Engineer: The target is adenylate kinase from the Microgenomates group: MNIILIGPPGSGKGTQAQKILADFPLNYFSAGDILRDLAKEDSALGKRVAWVMSQGELVSDDLMAQIIEDFLAKNKGSLIFDGYPRGLDQAVFLEKSLKNRGGIDLVINLQVPEEVLIKRLSSRVICRDCGAVYNLITNPPQKAGICDSCGGALYQRDDEKPEAVKKRLAVFNQQTKPVIDFFKKRDCFFNIDGRQSIEKIYQIIKKKLIDMGLKPIGA

The starting minibinder is: MTKEELREALKKLKEAALKRADEDSKEDIEVAMGQLNKIIDIEDEEEFEKKFDKFYKLYSDNEYLFSFLLGFQVFVLKYLKEKRKEQ

Folding the sequences together gives this model.
């Protein structure tokens, strides 16, 4: 069974991925984690990834395609993709790459209104010195602007300020709309209201996966 | 390479990352570099990886910070592996 997770920044997509992986025997593709692991490998692909990272560059679509092919060669069971595909060309490539492995069975799309995402992302503050994380709504520091752990100054990431979040969401939607449209024309697309609690969203996903015949670990 | 050469390589990496970053990511790269400078003197590879992982998880959701962080890790691990061979 081959699954794609789609969701904007602040949707809880990563939390859902971890819950799914705890209960189901899936091979996880996270673009970030795969790149980090590959950069440490003593292989031709690993050395190429390490070189790109050492230059402060972004990974090209051509290199990402090679990384996808390497991942598929190493992982023969059921798959879950998180953070890939991020555009139409990648979606087409992934569908083609999975054609001989049963294709794409499910695309889970977490839908969250923009105003909710802005509120979630802009409530986070971080210690400049030690990197401790707080949430001004759900887990605030004891004293405003001061890290509980080290006494350092708390700051809001510039890319998590409301205007920056709007720009990040606009880019995400522009890249993701063609991917959603591509998969909506297929019998595999599943929308979930992402305003629901983490646990409610997970129970909806779990029921869907079981109904599709994916067996939980230990079943 | 020497520790001083490592520091120069990391400075060049930061400058390249700043040149490519969008405006909303530039200060965040500077803050991340400041945090990472506090773990640059860790000489044990496993200890470095453990402490680095915290900052990776903190910033990896932004592609410009992510690329910078992985480049940082690549240089430090290369340095530590070369130093271990000299023992």
């Amino acid at each position: 069974m081959n699954i794609i997770l789609i969701g904007p920044p602040g949707s809880g997509k990563g939390t859902q991925a971890q819950k799914i992986l705890a209960d189901f025997p899936l091979n996880y593709f996270s673009a970030g984690d795969i790149l980090r692991d590959l950069a440490k490998e003593d292989s031709a692909l690993g050395k190429r990834v390490a070189w790109v990272m050492s230059q402060g560059e972004l990974v090209s679509d051509d290199l990402m395609a090679q990384i996808i092919e390497d991942f598929l060669a190493k992982n023969k069971g059921s798959l879950i993709f998180d953070g890939y595909p991020r555009g139409l060309d990648q979606a087409v490539f992934l569908e083609k790459s999975l054609k001989n492995r049963g294709g794409i069975d499910l695309v889970i799309n977490l839908q969250v209104p923009e105003e909710v995402l802005i509120k979630r992302l802009s409530s986070r503050v971080i210690c400049r010195d030690c990197g401790a994380v707080y949430n001004l709504i759900t887990n605030p520091p004891q004293k405003a602007g001061i890290c509980d752990s080290c006494g350092g100054a708390l700051y809001q990431r510039d890319d998590e300020k409301p205007e920056a979040v709007k720009k990040r969401l606009a880019v995400f939607n522009q890249q993701t709309k063609p991917v959603i449209d591509f998969f909506k024309k297929r019998d595999c697309f599943f929308n979930i209201d992402g305003r629901q609690s983490i646990e409610k969203i997970y129970q909806i996903i779990k029921k869907k996966l079981i109904d599709m015949g994916l067996k939980p670990i230990g079943a | 390479m020497t520790k001083e050469e490592l520091r120069e390589a990391l400075k060049k990496l930061k400058e390249a990352a700043l040149k490519r970053a969008d405006e909303d990511s530039k200060e965040d790269i500077e803050v991340a570099m400041g945090q990472l400078n506090k773990i640059i003197d860790i000489e044990d590879e496993e200890e470095f990886e453990k402490k680095f992982d915290k900052f990776y998880k903190l910033y990896s959701d932004n592609e410009y910070l992510f690329s910078f962080l992985l480049g940082f890790q690549v240089f430090v691990l290369k340095y530590l592996k070369e130093k271990r061979k000299e023992q």

Analyst: All structures and binding effects here are computed predictions, not measurements.

Engineer: Binder Lys81, in helix 4, grazes target Lys40. Tell me what K81D does to affinity.

Analyst: It lowers predicted affinity sharply. Asp81 finds no steady partner, and binder Glu49 loses its salt bridges to target Arg36 and Lys40, suggesting that the charge reversal acts indirectly.

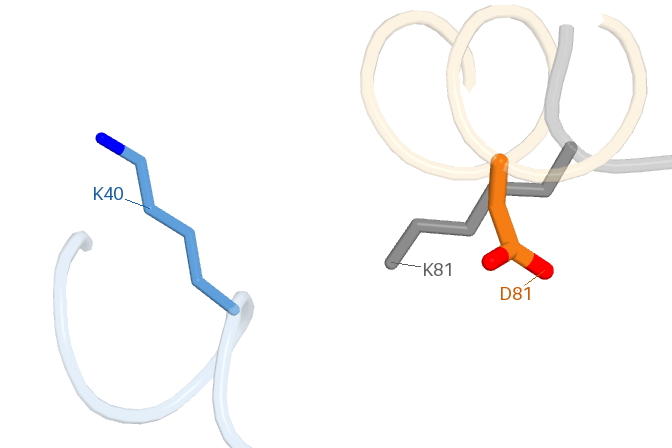
K81D beside target Lys40, with the old side chain gray, the new one orange and target residues blue. Dashes in these pictures mark polar contacts in a single prediction; the text goes by what most predictions agree on, which may be fewer bonds.

Engineer: In binder helix 3, Phe55 touches target Cys130, Tyr56 hydrogen-bonds to target Gly32 and Asp33, and Leu58 meets target Ile126 and Gly131. Would F55L+Y56W+L58V compromise the hold?

Analyst: Unlikely; the predicted hold stays about the same, so the starting design remains our template. Leu55 makes only glancing contact, Trp56 lies against target Gly32 and Arg36, and Val58 adds a backbone hydrogen bond to target Arg124. Gains and losses may cancel.

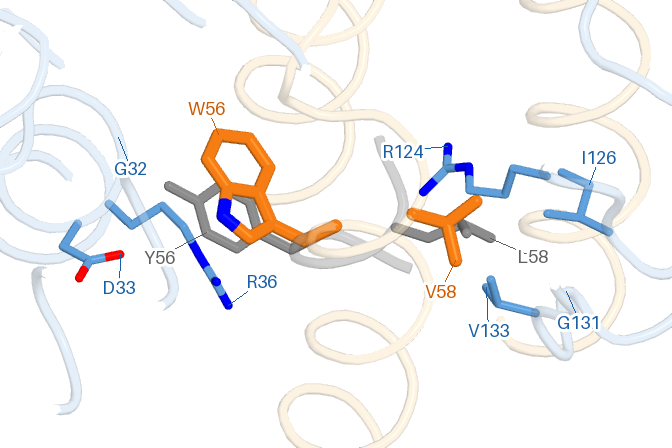
L58V and Y56W among target Gly32, Asp33, Arg36, Arg124 and Ile126.

Engineer: Binder Tyr59 hydrogen-bonds to target Tyr155, and binder Ser67, in helix 4, to the backbone of target Glu57. Could Y56W+Y59T+S67Y boost binding?

Analyst: No, predicted binding falls steeply. Trp56 keeps only target Arg36, Thr59 just brushes target Arg157, and Tyr67 rests on target Met53 and Leu58. Lost hydrogen bonds may be responsible, though no single change can be blamed.

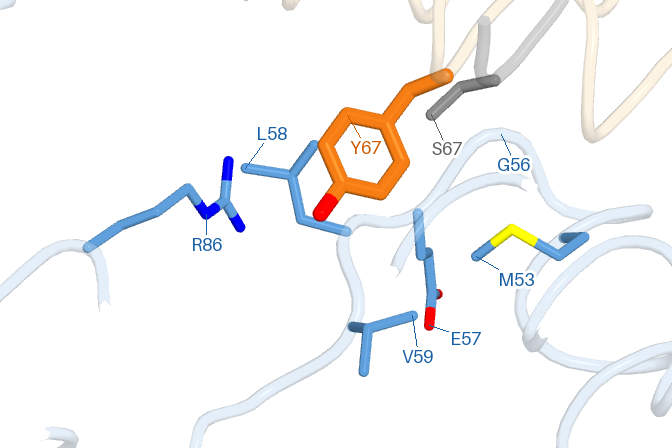
S67Y near target Met53, Gly56, Glu57 and Leu58.

Engineer: Binder Asp24, in helix 2, forms a salt bridge with target Lys167. Indicate whether D24Y raises, lowers or preserves binding.

Analyst: It roughly preserves predicted binding, and the template stands. Tyr24 packs against and hydrogen-bonds to that lysine while keeping its backbone bond to target Asp159, which plausibly makes up for the lost charge.

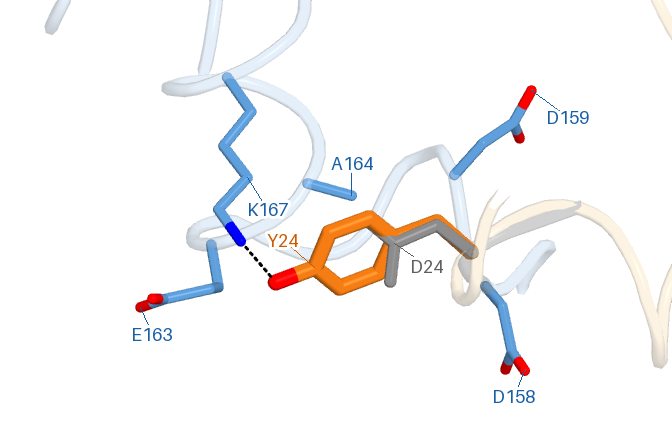
D24Y beside target Asp159, Ala164 and Lys167.

Engineer: Binder Phe66, in helix 4, sits against target Gly32 and Leu35. What does F66V do to affinity?

Analyst: It raises predicted affinity, and this becomes the template. Val66 makes no lasting target contact, but binder Tyr56 now packs against target Gly32, and binder Glu49 and Leu58 gain backbone hydrogen bonds. Removing the ring may let helix 3 settle better.

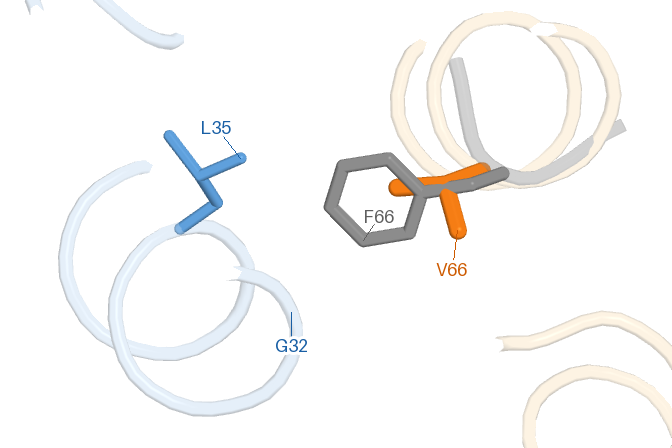
F66V beside target Gly32 and Leu35.

Engineer: Binder Arg20, in helix 1, hydrogen-bonds to the backbone of target Gly56 and touches target Glu57. Would R20I weaken the hold?

Analyst: Yes, the modelled hold is much weaker. Ile20 loses both contacts, and binder Asp24 loses its backbone bond to target Asp159. This target loop probably needs a hydrogen-bond donor, which isoleucine's side chain lacks.

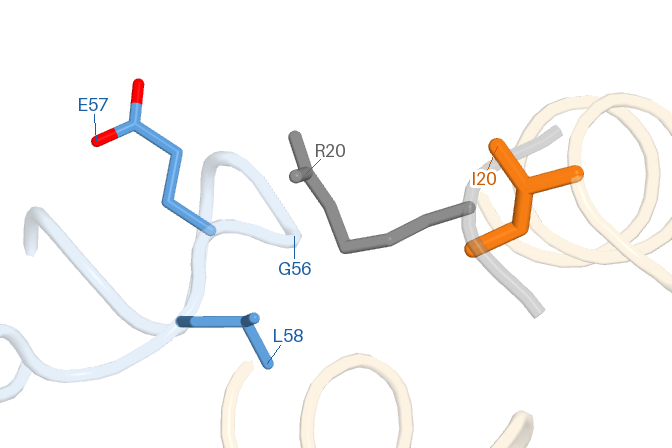
R20I near target Gly56, Glu57 and Leu58.

Engineer: Binder Gln35, in helix 2, hydrogen-bonds to the backbone of target Cys127 and Arg128. Binder Leu70, in helix 4, nestles against target Leu35, Arg36 and Met53. Could Q35K+S67I+L70A improve binding?

Analyst: No, predicted binding drops a long way. Lys35 only skims target Tyr155, Ile67 trades its hydrogen bond for packing, and Ala70 hardly reaches target Met53. Polar anchors and hydrophobic filling disappear together, and either could matter.

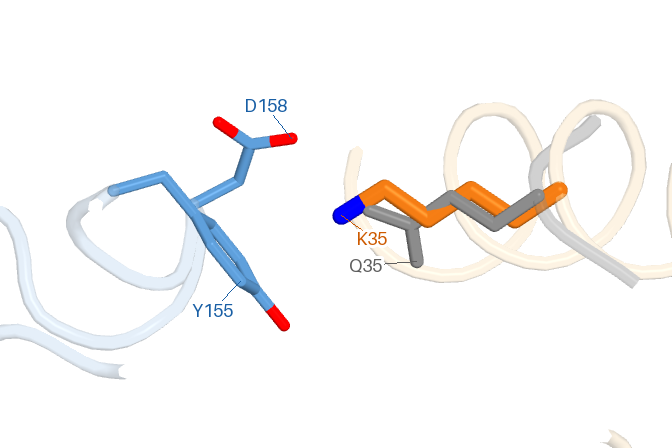
Q35K near target Tyr155 and Asp158, with the old binder overlaid on the new pose.

Engineer: Binder Asp61, in a loop, pairs with target Arg157 and Arg168, and binder Glu63, in helix 4, with target Arg86. Does D61Y+E63Q+L70Q raise, lower or preserve binding?

Analyst: It greatly lowers predicted binding. The binder cannot be placed reliably, so new contacts are unknown. Removing those acids while making a hydrophobic contact polar may be too much at once.

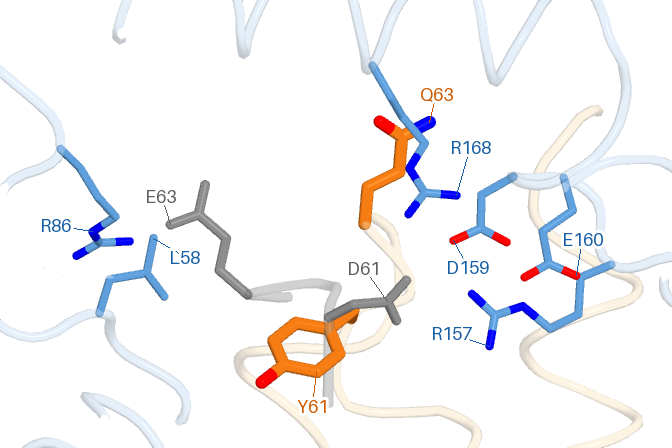
D61Y and E63Q with target Arg86, Arg157 and Arg168.

Engineer: Binder Ala17, in helix 1, brushes target Gly56, and binder Leu77, in helix 4, touches target Lys40. Tell me what A17V+E63D+L77F does to affinity.

Analyst: Predicted affinity is far lower. Phe77 keeps its contact, but Val17 and Asp63 have no stable partners. Aspartate may be too short to reach target Arg86, although that change is not isolated.

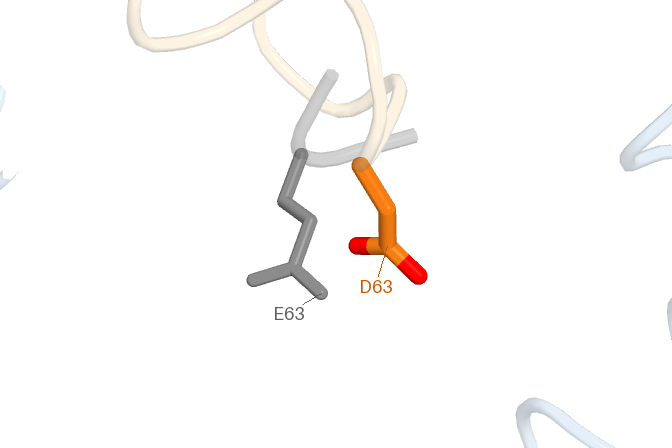
E63D with the old binder overlaid on the new pose and no target residue near enough to draw.

Engineer: Binder Glu27, in helix 2, has a salt bridge to target Arg128 and touches target Asp158. Would E27Q compromise the hold?

Analyst: Unlikely; the predicted hold is about level, and we keep the template. Gln27 retains only the aspartate contact. With opposite target charges nearby, the acid may bring little net benefit.

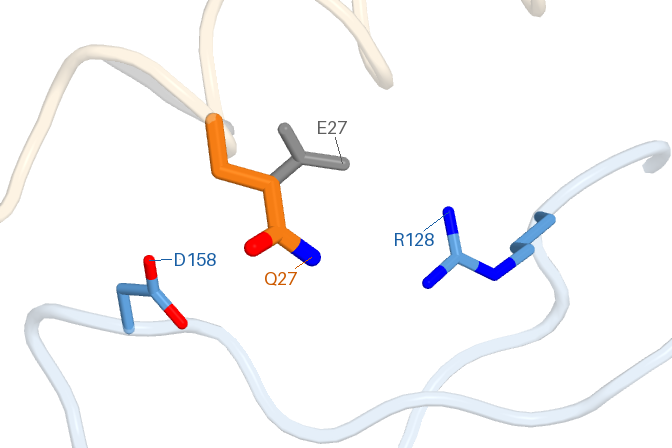
E27Q with target Arg128 and Asp158.

Engineer: Binder Asp28, in helix 2, hydrogen-bonds to the backbone of target Asp158 and Asp159, despite their like charges. Could D28N+Y59I+E63H boost binding?

Analyst: No, computed binding is much reduced. Asn28 still hydrogen-bonds to both, but Ile59 scarcely meets target Arg157, and His63 replaces the salt bridge to target Arg86 with a hydrogen bond. Those losses may outweigh any relief of repulsion.

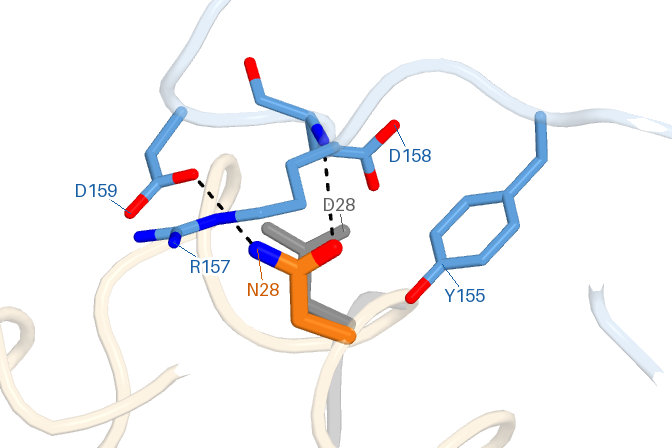
D28N among target Tyr155, Arg157, Asp158 and Asp159.

Engineer: Binder Ser60, in the loop after helix 3, has no steady partner. Binder Arg20 still meets target Gly56, and binder Tyr56 target Gly32 and Arg36. Indicate how R20N+Y56W+S60K affects binding.

Analyst: It raises predicted binding, and all three changes enter the template. Asn20 keeps the backbone hydrogen bond. Trp56 keeps the packing and hydrogen-bonds to target Asp33, which also forms a salt bridge with Lys60. Engaging that acid from both positions plausibly helps, but the credit cannot be divided.

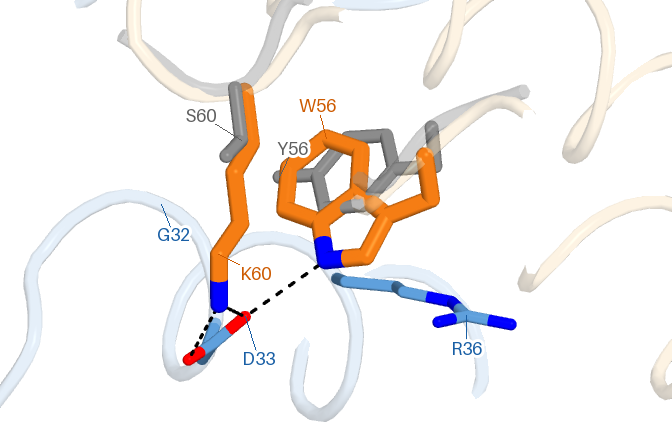
Y56W and S60K with target Gly32, Asp33 and Arg36.

Engineer: With binder Asp24, Lys60 and Ser67 engaging target Lys167, Asp33 and Glu57 respectively, what does D24Y+K60S+S67T do to affinity?

Analyst: It cuts predicted affinity heavily. Tyr24 now only packs, Ser60 loses the salt bridge, and Thr67 touches the target loop without hydrogen-bonding. D24Y alone is neutral on the starting design, which casts suspicion on the other changes or the combination.

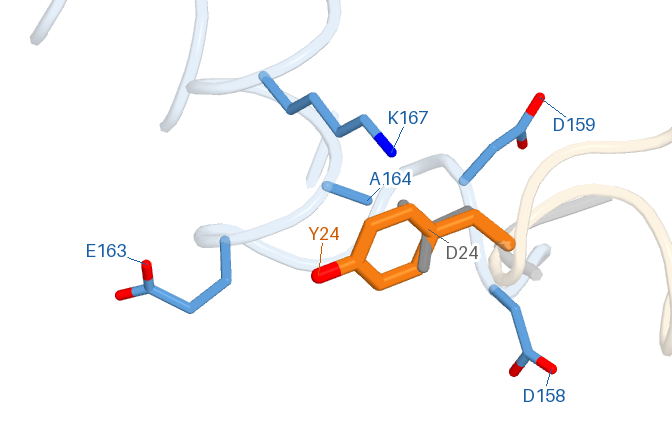
D24Y near target Asp159, Ala164 and Lys167.

Engineer: Binder Asn20 bonds to target Gly56. Binder Val31, in helix 2, touches target Arg128 and Tyr155, and binder Val74, in helix 4, target Ala50. Would N20R+V31I+V74I loosen the hold?

Analyst: Yes, the predicted hold weakens. Arg20 keeps its bond, Ile31 keeps its partners, and Ile74 adds target Ala39 and Met53. Binder Gln73 loses a hydrogen bond to target Arg36, but the contacts do not clearly explain the decline.

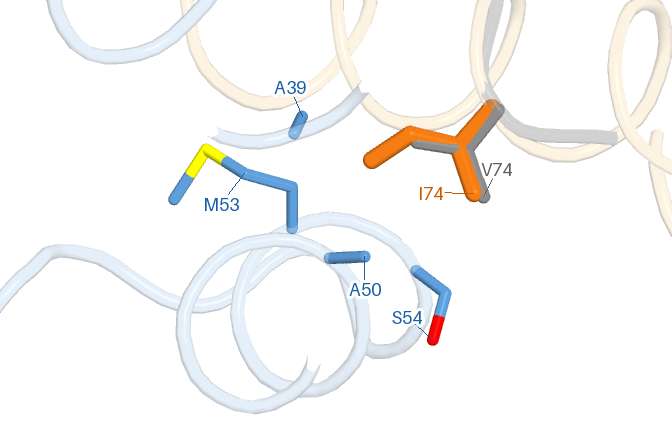
V74I among target Ala39, Ala50, Met53 and Ser54.

Engineer: Binder Leu58 lies against target Ile126 and Gly131. Could L58V alone boost binding?

Analyst: No, predicted binding stays about level, so the template is unchanged. Val58 gives up the glycine contact but keeps the isoleucine and adds a backbone bond to target Arg124. Either aliphatic side chain seems to fit.

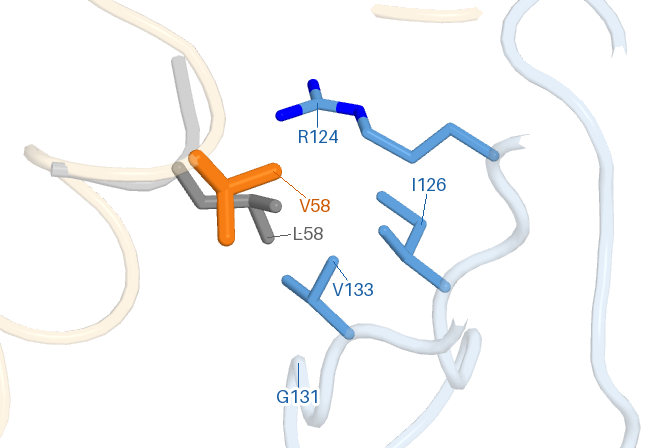
L58V with target Arg124, Ile126, Gly131 and Val133.

Engineer: Which design is best overall?

Analyst: The template carrying R20N+Y56W+S60K+F66V, which has a confidently modelled interface and is predicted to bind far better than the start: MTKEELREALKKLKEAALKNADEDSKEDIEVAMGQLNKIIDIEDEEEFEKKFDKFWKLYKDNEYLVSFLLGFQVFVLKYLKEKRKEQ

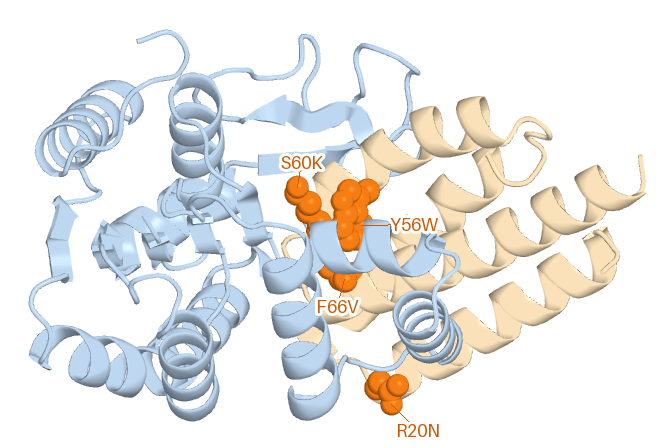
The final complex, with the target pale blue, the binder pale orange and side chains that differ from the start as orange spheres.

Engineer: What does this target want from a binder?

Analyst: The predictions favor a hydrogen-bond donor at binder position 20 for target Gly56, valine over phenylalanine at 66, and tryptophan at 56 with lysine at 60 around target Asp33. They also support keeping binder Gln35 and Ser67 for backbone hydrogen bonds, Tyr59 and Leu70 for packing, and Asp61 and Glu63 for target arginines, though that evidence comes from combined changes. Binder positions 24, 27 and 58 tolerate tyrosine, glutamine and valine respectively. The predictions argue against isoleucine at 20, aspartate at 81, and combinations that trade polar anchors for extra packing.